# Designing a nanobody against Arabidopsis FAD synthetase 1

The target is chloroplastic FAD synthetase 1 (RIBF1) of Arabidopsis thaliana, or a portion of it: AEGLSPVAGGIVALGKFDALHIGHRELAIQAARIGTPYLLSFVGLAEVLGWKPRAPIVAKCDRKRVLSSWASYCGNIAPVEFEIEFASVRHLNPQQFVEKLSRELRVCGVVAGENYRFGYRASGDASELVRLCKDFGISAYIINSVMDKNQVSVNTEEEDSKSKERGQVSSTRVRHALAAGDVRYVTELLGRPHRVISRTRTQDLTSKRGRISLQTSSLLNLPPGNGVYKACSLIVGDKHPISCKVIVDTSNLYIETEEERFHNSDESQEFQLLGIEFG

The starting binder is a nanobody: ELQLVESGGGLVQAGGSLTVSCAASGRTFEDYAMGWSRQAPGKERELVAGITSGGSTYYADTVKGRFTISRDNAKNTLYLQMNSLKPEDTAMYYCAAKPSYWYDLSDDYDYWGQGTQVTVSG

Folding the sequences together gives this model.
Amino acid sequence: AEGLSPVAGGIVALGKFDALHIGHRELAIQAARIGTPYLLSFVGLAEVLGWKPRAPIVAKCDRKRVLSSWASYCGNIAPVEFEIEFASVRHLNPQQFVEKLSRELRVCGVVAGENYRFGYRASGDASELVRLCKDFGISAYIINSVMDKNQVSVNTEEEDSKSKERGQVSSTRVRHALAAGDVRYVTELLGRPHRVISRTRTQDLTSKRGRISLQTSSLLNLPPGNGVYKACSLIVGDKHPISCKVIVDTSNLYIETEEERFHNSDESQEFQLLGIEFG
Amino acid sequence: ELQLVESGGGLVQAGGSLTVSCAASGRTFEDYAMGWSRQAPGKERELVAGITSGGSTYYADTVKGRFTISRDNAKNTLYLQMNSLKPEDTAMYYCAAKPSYWYDLSDDYDYWGQGTQVTVSG
Repeated sequence: AEGLSPVAGGIVALGKFDALHIGHRELAIQAARIGTPYLLSFVGLAEVLGWKPRAPIVAKCDRKRVLSSWASYCGNIAPVEFEIEFASVRHLNPQQFVEKLSRELRVCGVVAGENYRFGYRASGDASELVRLCKDFGISAYIINSVMDKNQVSVNTEEEDSKSKERGQVSSTRVRHALAAGDVRYVTELLGRPHRVISRTRTQDLTSKRGRISLQTSSLLNLPPGNGVYKACSLIVGDKHPISCKVIVDTSNLYIETEEERFHNSDESQEFQLLGIEFG
Repeated sequence: ELQLVESGGGLVQAGGSLTVSCAASGRTFEDYAMGWSRQAPGKERELVAGITSGGSTYYADTVKGRFTISRDNAKNTLYLQMNSLKPEDTAMYYCAAKPSYWYDLSDDYDYWGQGTQVTVSG
């Protein structure tokens, strides 16, 4: 009812959950060790801040699937995402934000990374979060950053000692790895193969000479950079994944498969969602 | 729409100084944490310095004591004063921004400029 929020009594992970990468997963794991895990996400940031919209790393319609896959790490309880309009919190100072968590949302605890900043003009840090949560009767848990463990050769001439300091897993690293077409590295950063979702007209699903052609404008999230990807899977509805090769260029995405049962003349549904997994 | 435009790069002798700046246009500059990153040829992009909207700063160990980040919220401008420059400071320098709520002084920035080249000879 009015006095109960969807996250009441829960443990909320605080952060920017655009990629749902392994660092985000660690926050959810720690929340689940303490209580019912939630991810607190903000929406509407680009509109409020005047940024160009960017393609999301994870399609909105695919986020629940990703979070459900974390249940095995979280004591068989998949974390649930709770969204807050950024405009409603953008000017809150750190104390006002923690007060909202306690009094309006009624959370029992929070989990945040050691480099977390919050409040207007990023005026609060992790130690301030702990102090304020204590004042408002909320448990606070600060979690060490998840470091990028996929350190490549330290013996390369150009990367000797400095390559050892790749640093924290981050959405920026995911975006750079995707742009470079390094889908294996993306898999390591995300803890899962990258899945691109296309909202595709049914008529465009007709295979011609073993090739389906999609426009990149039909994609709901960020594809890897231009290139040829040989070890991909095509997911259509609840059907078994189909092995495929995917060719990405600036305007189009081409899917090549031995399976020709895709094409059909039934146009009763105007659009379908396709999943394309890279790697 | 936010745009970040760097300027002030150029060629400088080792031991010299240079200031690069970044003009931000769009909504409110005060809503951003800002930073400078650099990328030398064949290397990964490296966060060099960061500054919160409230003025708290961070520096990479490789530049600490030589570089100073600052911001002028009235002019929507970010600065990097680089002193005692070394040839290894040669790189493309990028201005970056992220929202004030999710400020991390690491490389997790949302907006990037096109960069300005700094070349240190000698």

Numbering runs sequentially along each chain, not by an antibody scheme. Nothing here is assayed: structures and effects on binding are all computed.

The target site combines hydrophobic residues (F42, L45, L49, W51, F86) with many basic ones (K16, R54, R90, R117, R121). The binder engages it mainly through CDR3, its third complementarity-determining loop. Binder P99 rests on target L49 and W51, binder W102 lies against target F42 and F86, and binder D110 pairs with target R54.

Round 1. Adding E30→S and A33→Y to CDR1 should make binding weaker. Binder E30 had formed a salt bridge with target R121, while A33 had no lasting contact. The variant cannot be placed reliably on the target, so contacts offer no explanation. The starting sequence remains the working design.

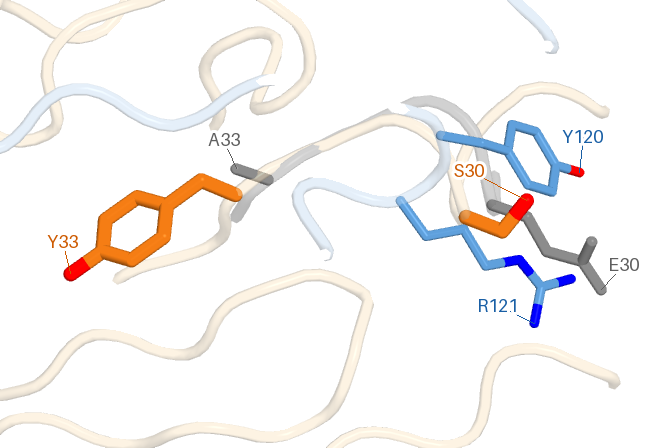
E30→S and A33→Y near target Y120 and R121, with old side chains gray, new ones orange and target residues blue. In every panel, a dashed line is a polar contact in that particular model; only those that persist from model to model count as bonds in the text.

Round 2. Between the working design and a variant with E30→S and Y103→F, the predicted better binder is the variant, slightly. S30 gives up the salt bridge to target R121. In CDR3, Y103 only grazed the target, whereas F103, in a shifted pose, lies against target G15, K16, F42 and L45 and hydrogen-bonds to R117, backbone to backbone. Losing the hydroxyl may suit this partly nonpolar patch, though neither mutation is tested alone. Both are kept.

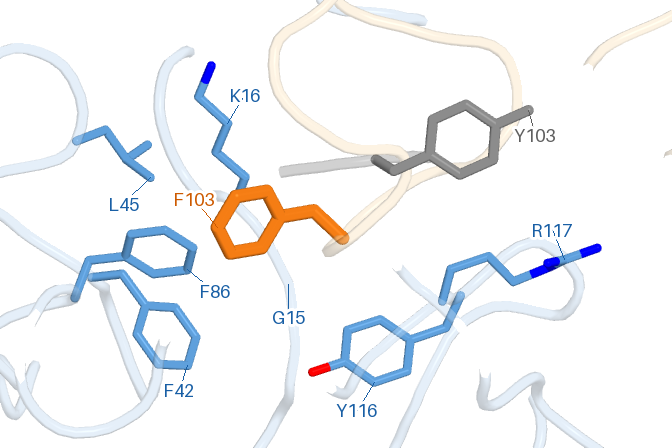
Y103→F among target G15, K16, F42, L45 and R117, with the old binder laid onto the new pose.

Round 3. When S56→D and F103→Y enter the working design, predicted binding is weakened. In CDR2, D56 forms a salt bridge with target R117 where serine had no stable contact. Y103 keeps its backbone bond but leaves target G15 and F42. A new salt bridge does not guarantee a net gain, and the pair is dropped.

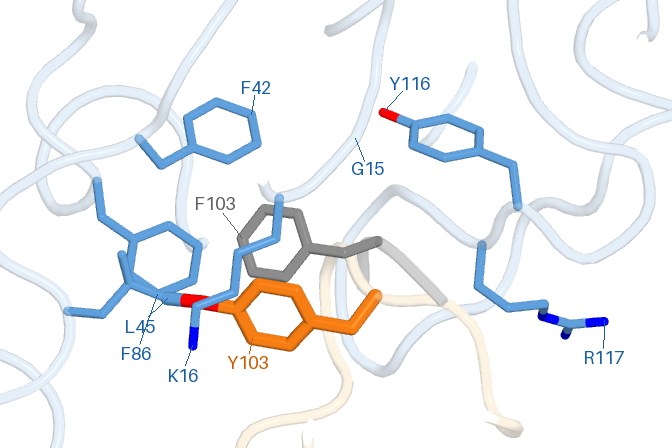
F103→Y beside target G15, K16, F42, L45 and R117.

Round 4. Adding F103→Y and L105→Y should make binding slightly weaker. The pose moves, and CDR3 residue 105 trades target R117 for H21, Q168 and a hydrogen bond to the G23 backbone. Meanwhile Y103 loses target G15, F42 and L45, and binder D107 loses contacts with target S170 and S171. These losses may outweigh the gains; neither mutation is kept.

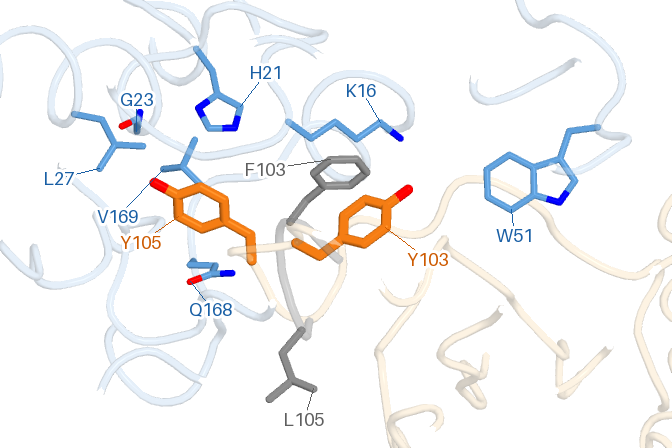
F103→Y and L105→Y with target K16, H21, G23 and Q168.

Round 5. Of the working design and a variant with F103→Y, L105→S and S106→Y, the working design is expected to bind better, and it stays. The mutations remove a leucine resting on target R117 and put a large ring where serine skimmed target N115 and Q168. No dependable pose emerges, leaving the cause unknown.

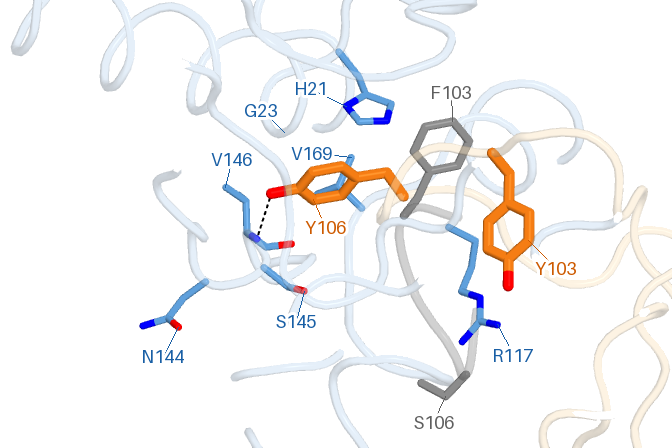
S106→Y and F103→Y near target H21, R117 and V169, with the old binder laid onto the new pose.

Round 6. When K98→E and F103→Y are introduced, modelled binding improves. In CDR3, K98 only brushed target W51, while E98 forms a salt bridge with target K16. Y103 now leans on target R117 and A122. Removing a positive charge near a basic surface plausibly helps, although the two mutations act together here. Both are carried forward.

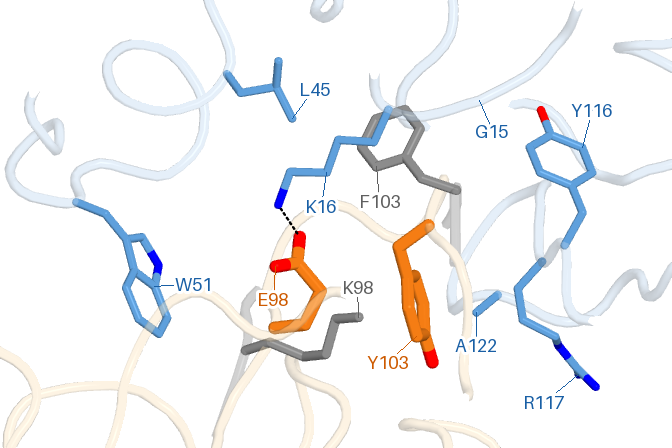
F103→Y and K98→E with target K16, W51, R117 and A122.

Round 7. Adding G50→A and E98→K probably makes predicted binding weaker. Binder position 50, in CDR2, has no persistent target contact as either residue. Restoring lysine removes the salt bridge to target K16, and binder L2 and R27 come off target W51. The working design stands.

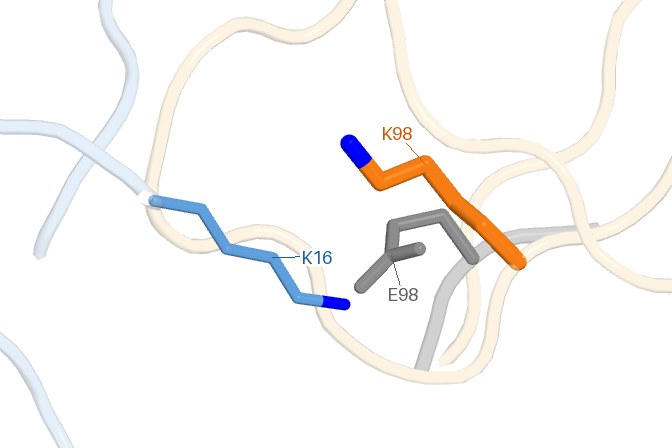
E98→K beside target K16.

Round 8. Of the working design and its E98→G variant, neither is predicted to bind appreciably better. Glycine also loses the bridge to target K16, while binder S56 and T57 gain hydrogen bonds to target R117. The bridge thus seems dispensable, and lacking lysine may matter more here than having glutamate. E98 stays.

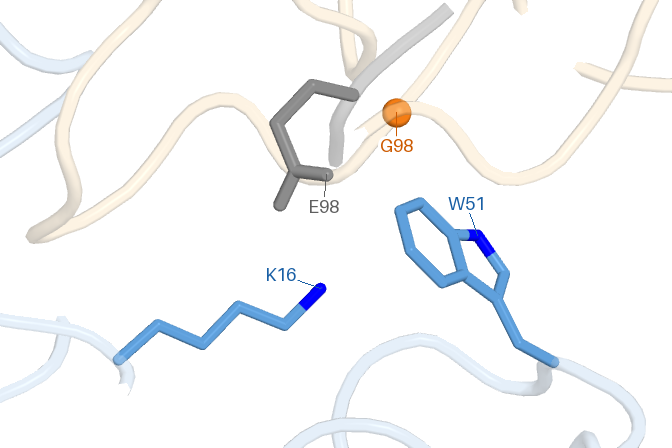
E98→G with target K16 and W51.

Round 9. When E98→K and S100→G are introduced, computed binding is greatly weakened. The bridge to target K16 goes, and CDR3 residue 100 moves its faint contacts from target K16, L45, L49 and F86 to R121 and A122. Glycine may loosen the loop while lysine adds unwelcome charge, but their shares cannot be separated. Both are discarded.

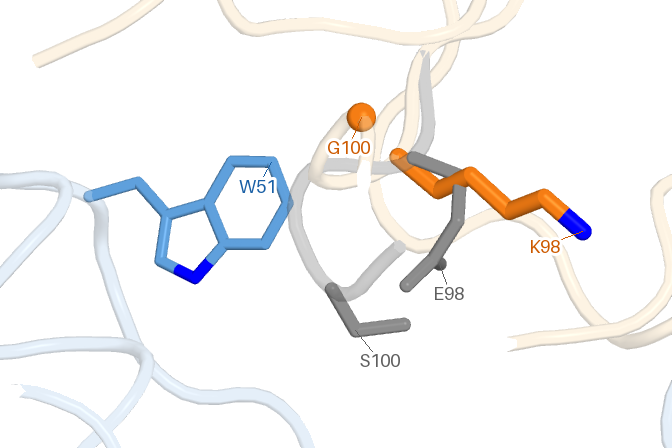
S100→G and E98→K near target W51, with the old binder laid onto the new pose.

Round 10. Adding R27→F, G50→A, S53→Y and Y103→E should make binding tighter. In CDR1, F27 abandons the arginine's contacts with target G50 and W51. In CDR2, A50 has no steady partner, and Y53 still rests on target R121 but loses a hydrogen bond to its backbone. E103 retains the backbone bond to target R117 and lies against K16, where negative charge plausibly fits. Elsewhere, binder D31 gains a salt bridge with target R90. All four mutations are kept, with credit belonging to the set.

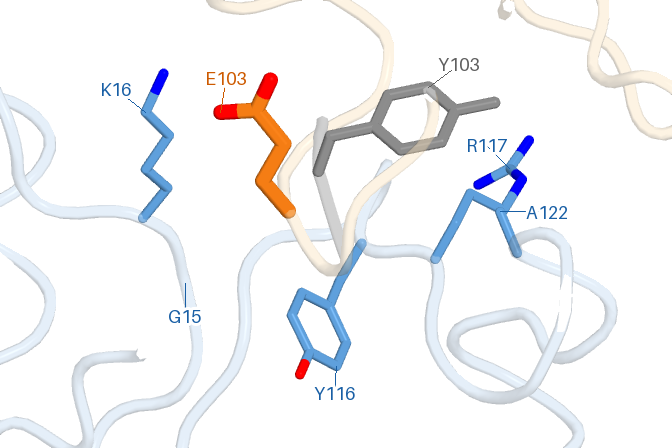
Y103→E among target G15, K16, Y116, R117 and A122.

Round 11. Between the working design and a variant with S100→E and Y109→F, the predicted better binder is the working design, which is retained. Residue 100 goes from grazing target L49 to resting on R121, and binder D31 loses its bridge to target R90. In CDR3, F109 bonds through its backbone to target T172, as tyrosine did. Even a basic site need not reward every added acid.

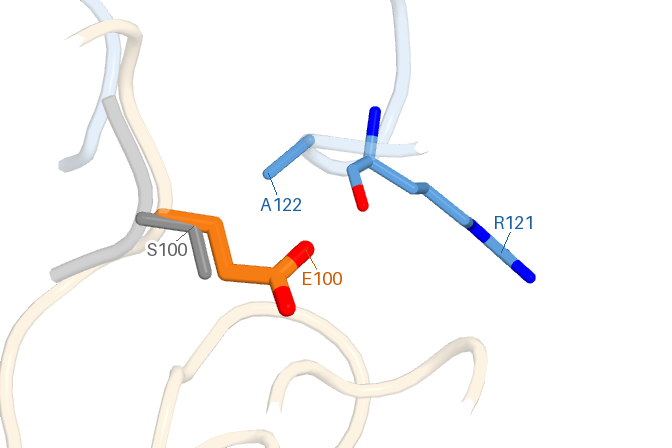
S100→E beside target R121 and A122.

Round 12. When F27→R, Y53→S and E98→K are introduced, predicted binding is essentially unchanged. R27 and S53 recover hydrogen bonds to the backbones of target G50 and R121, while residue 98 loses its salt bridge, by now made with target R54. Gains and losses may cancel, so any cost of lysine appears to depend on context. The working design is unchanged.

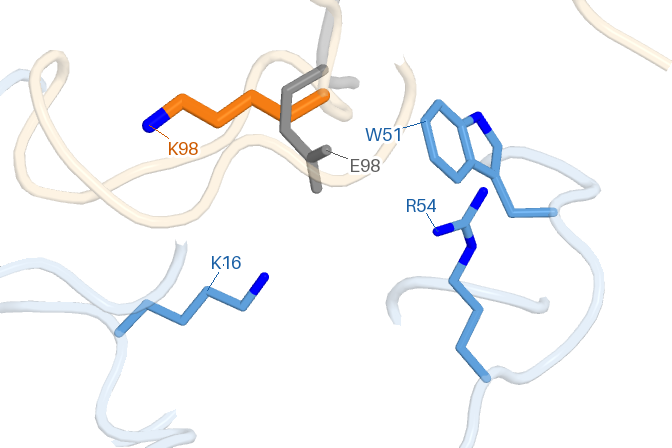
E98→K with target K16, W51 and R54.

Round 13. Adding E98→G, E103→Y and Y109→F should make binding weaker. The backbone bonds at 103 and 109 survive, but residue 98 loses its bridge to target R54, and binder D108 loses one to target R175. Since E98→G alone was tolerated earlier, removing two acids together may be the problem; Y109→F, present in round 11 too, is also suspect. None is kept.

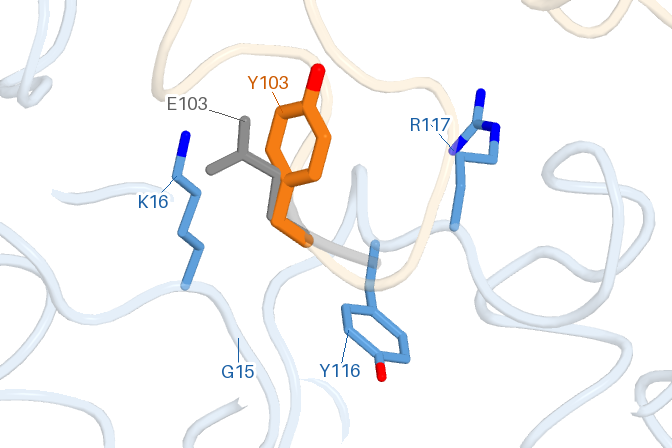
E103→Y beside target G15, K16, Y116 and R117.

Round 14. Of the working design and its F27→R variant, the working design is expected to bind slightly better. Arginine regains target W51 and the G50 backbone, but binder Y53 leaves target R121 and binder W102 leaves target R90. With no steady contact of its own, F27 may help indirectly, through loop shape or reduced positive charge. It stays.

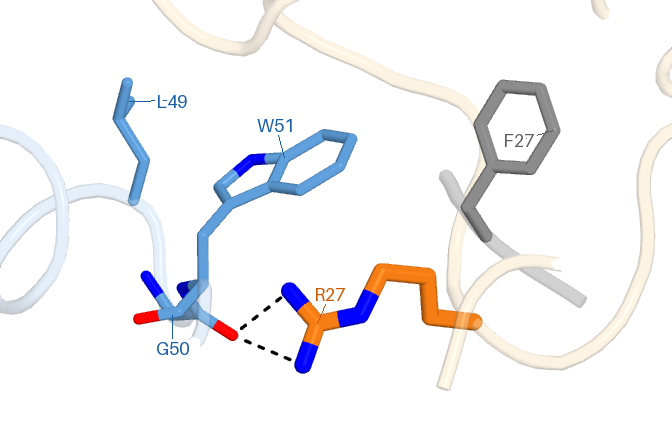
F27→R near target L49, G50 and W51.

The best design is that of round 10, carrying R27→F, E30→S, G50→A, S53→Y, K98→E and Y103→E. It is predicted to bind far better than the start, with moderate confidence in the modelled interface.

Its sequence is: ELQLVESGGGLVQAGGSLTVSCAASGFTFSDYAMGWSRQAPGKERELVAAITYGGSTYYADTVKGRFTISRDNAKNTLYLQMNSLKPEDTAMYYCAAEPSYWEDLSDDYDYWGQGTQVTVSG

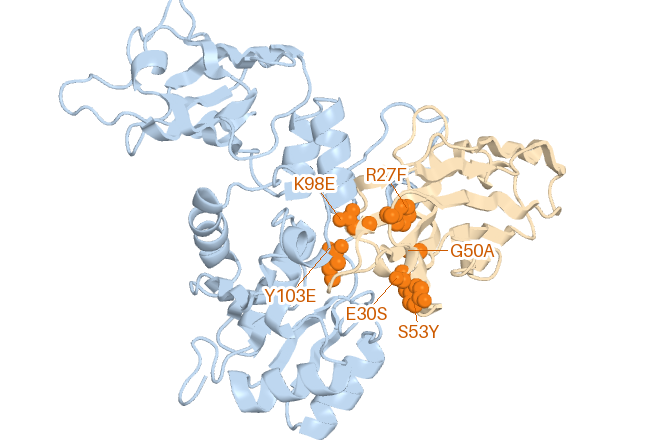
The final complex, with the target pale blue, the binder pale orange and side chains that differ from the start as orange spheres.

The predictions favor a CDR3 with a hydrophobic core flanked by acids. Binder W102 sits among target F42, F86, V89, F97 and F118, while binder P99 covers target L49 and W51, and binder Y101 meets target K16 and L45; none of the three is tested by mutation. Binder E98, D108 and D110 pair with target R54, and D108 also reaches K16 and R175. Binder D107 hydrogen-bonds to target H21, S171 and T172. Position 103 can bond to the target R117 backbone as F, Y or E, with glutamate in the best combination. Outside CDR3, binder D31 pairs with target R90, CDR2 lies along target R117 and R121, and phenylalanine is slightly preferred to arginine at binder position 27.

The predictions generally disfavor lysine at binder position 98. On evidence from combined mutations only, they also discourage replacing S100, L105 or Y109, and placing tyrosine at 33 or 106. A new contact is best judged alongside those lost elsewhere in the interface.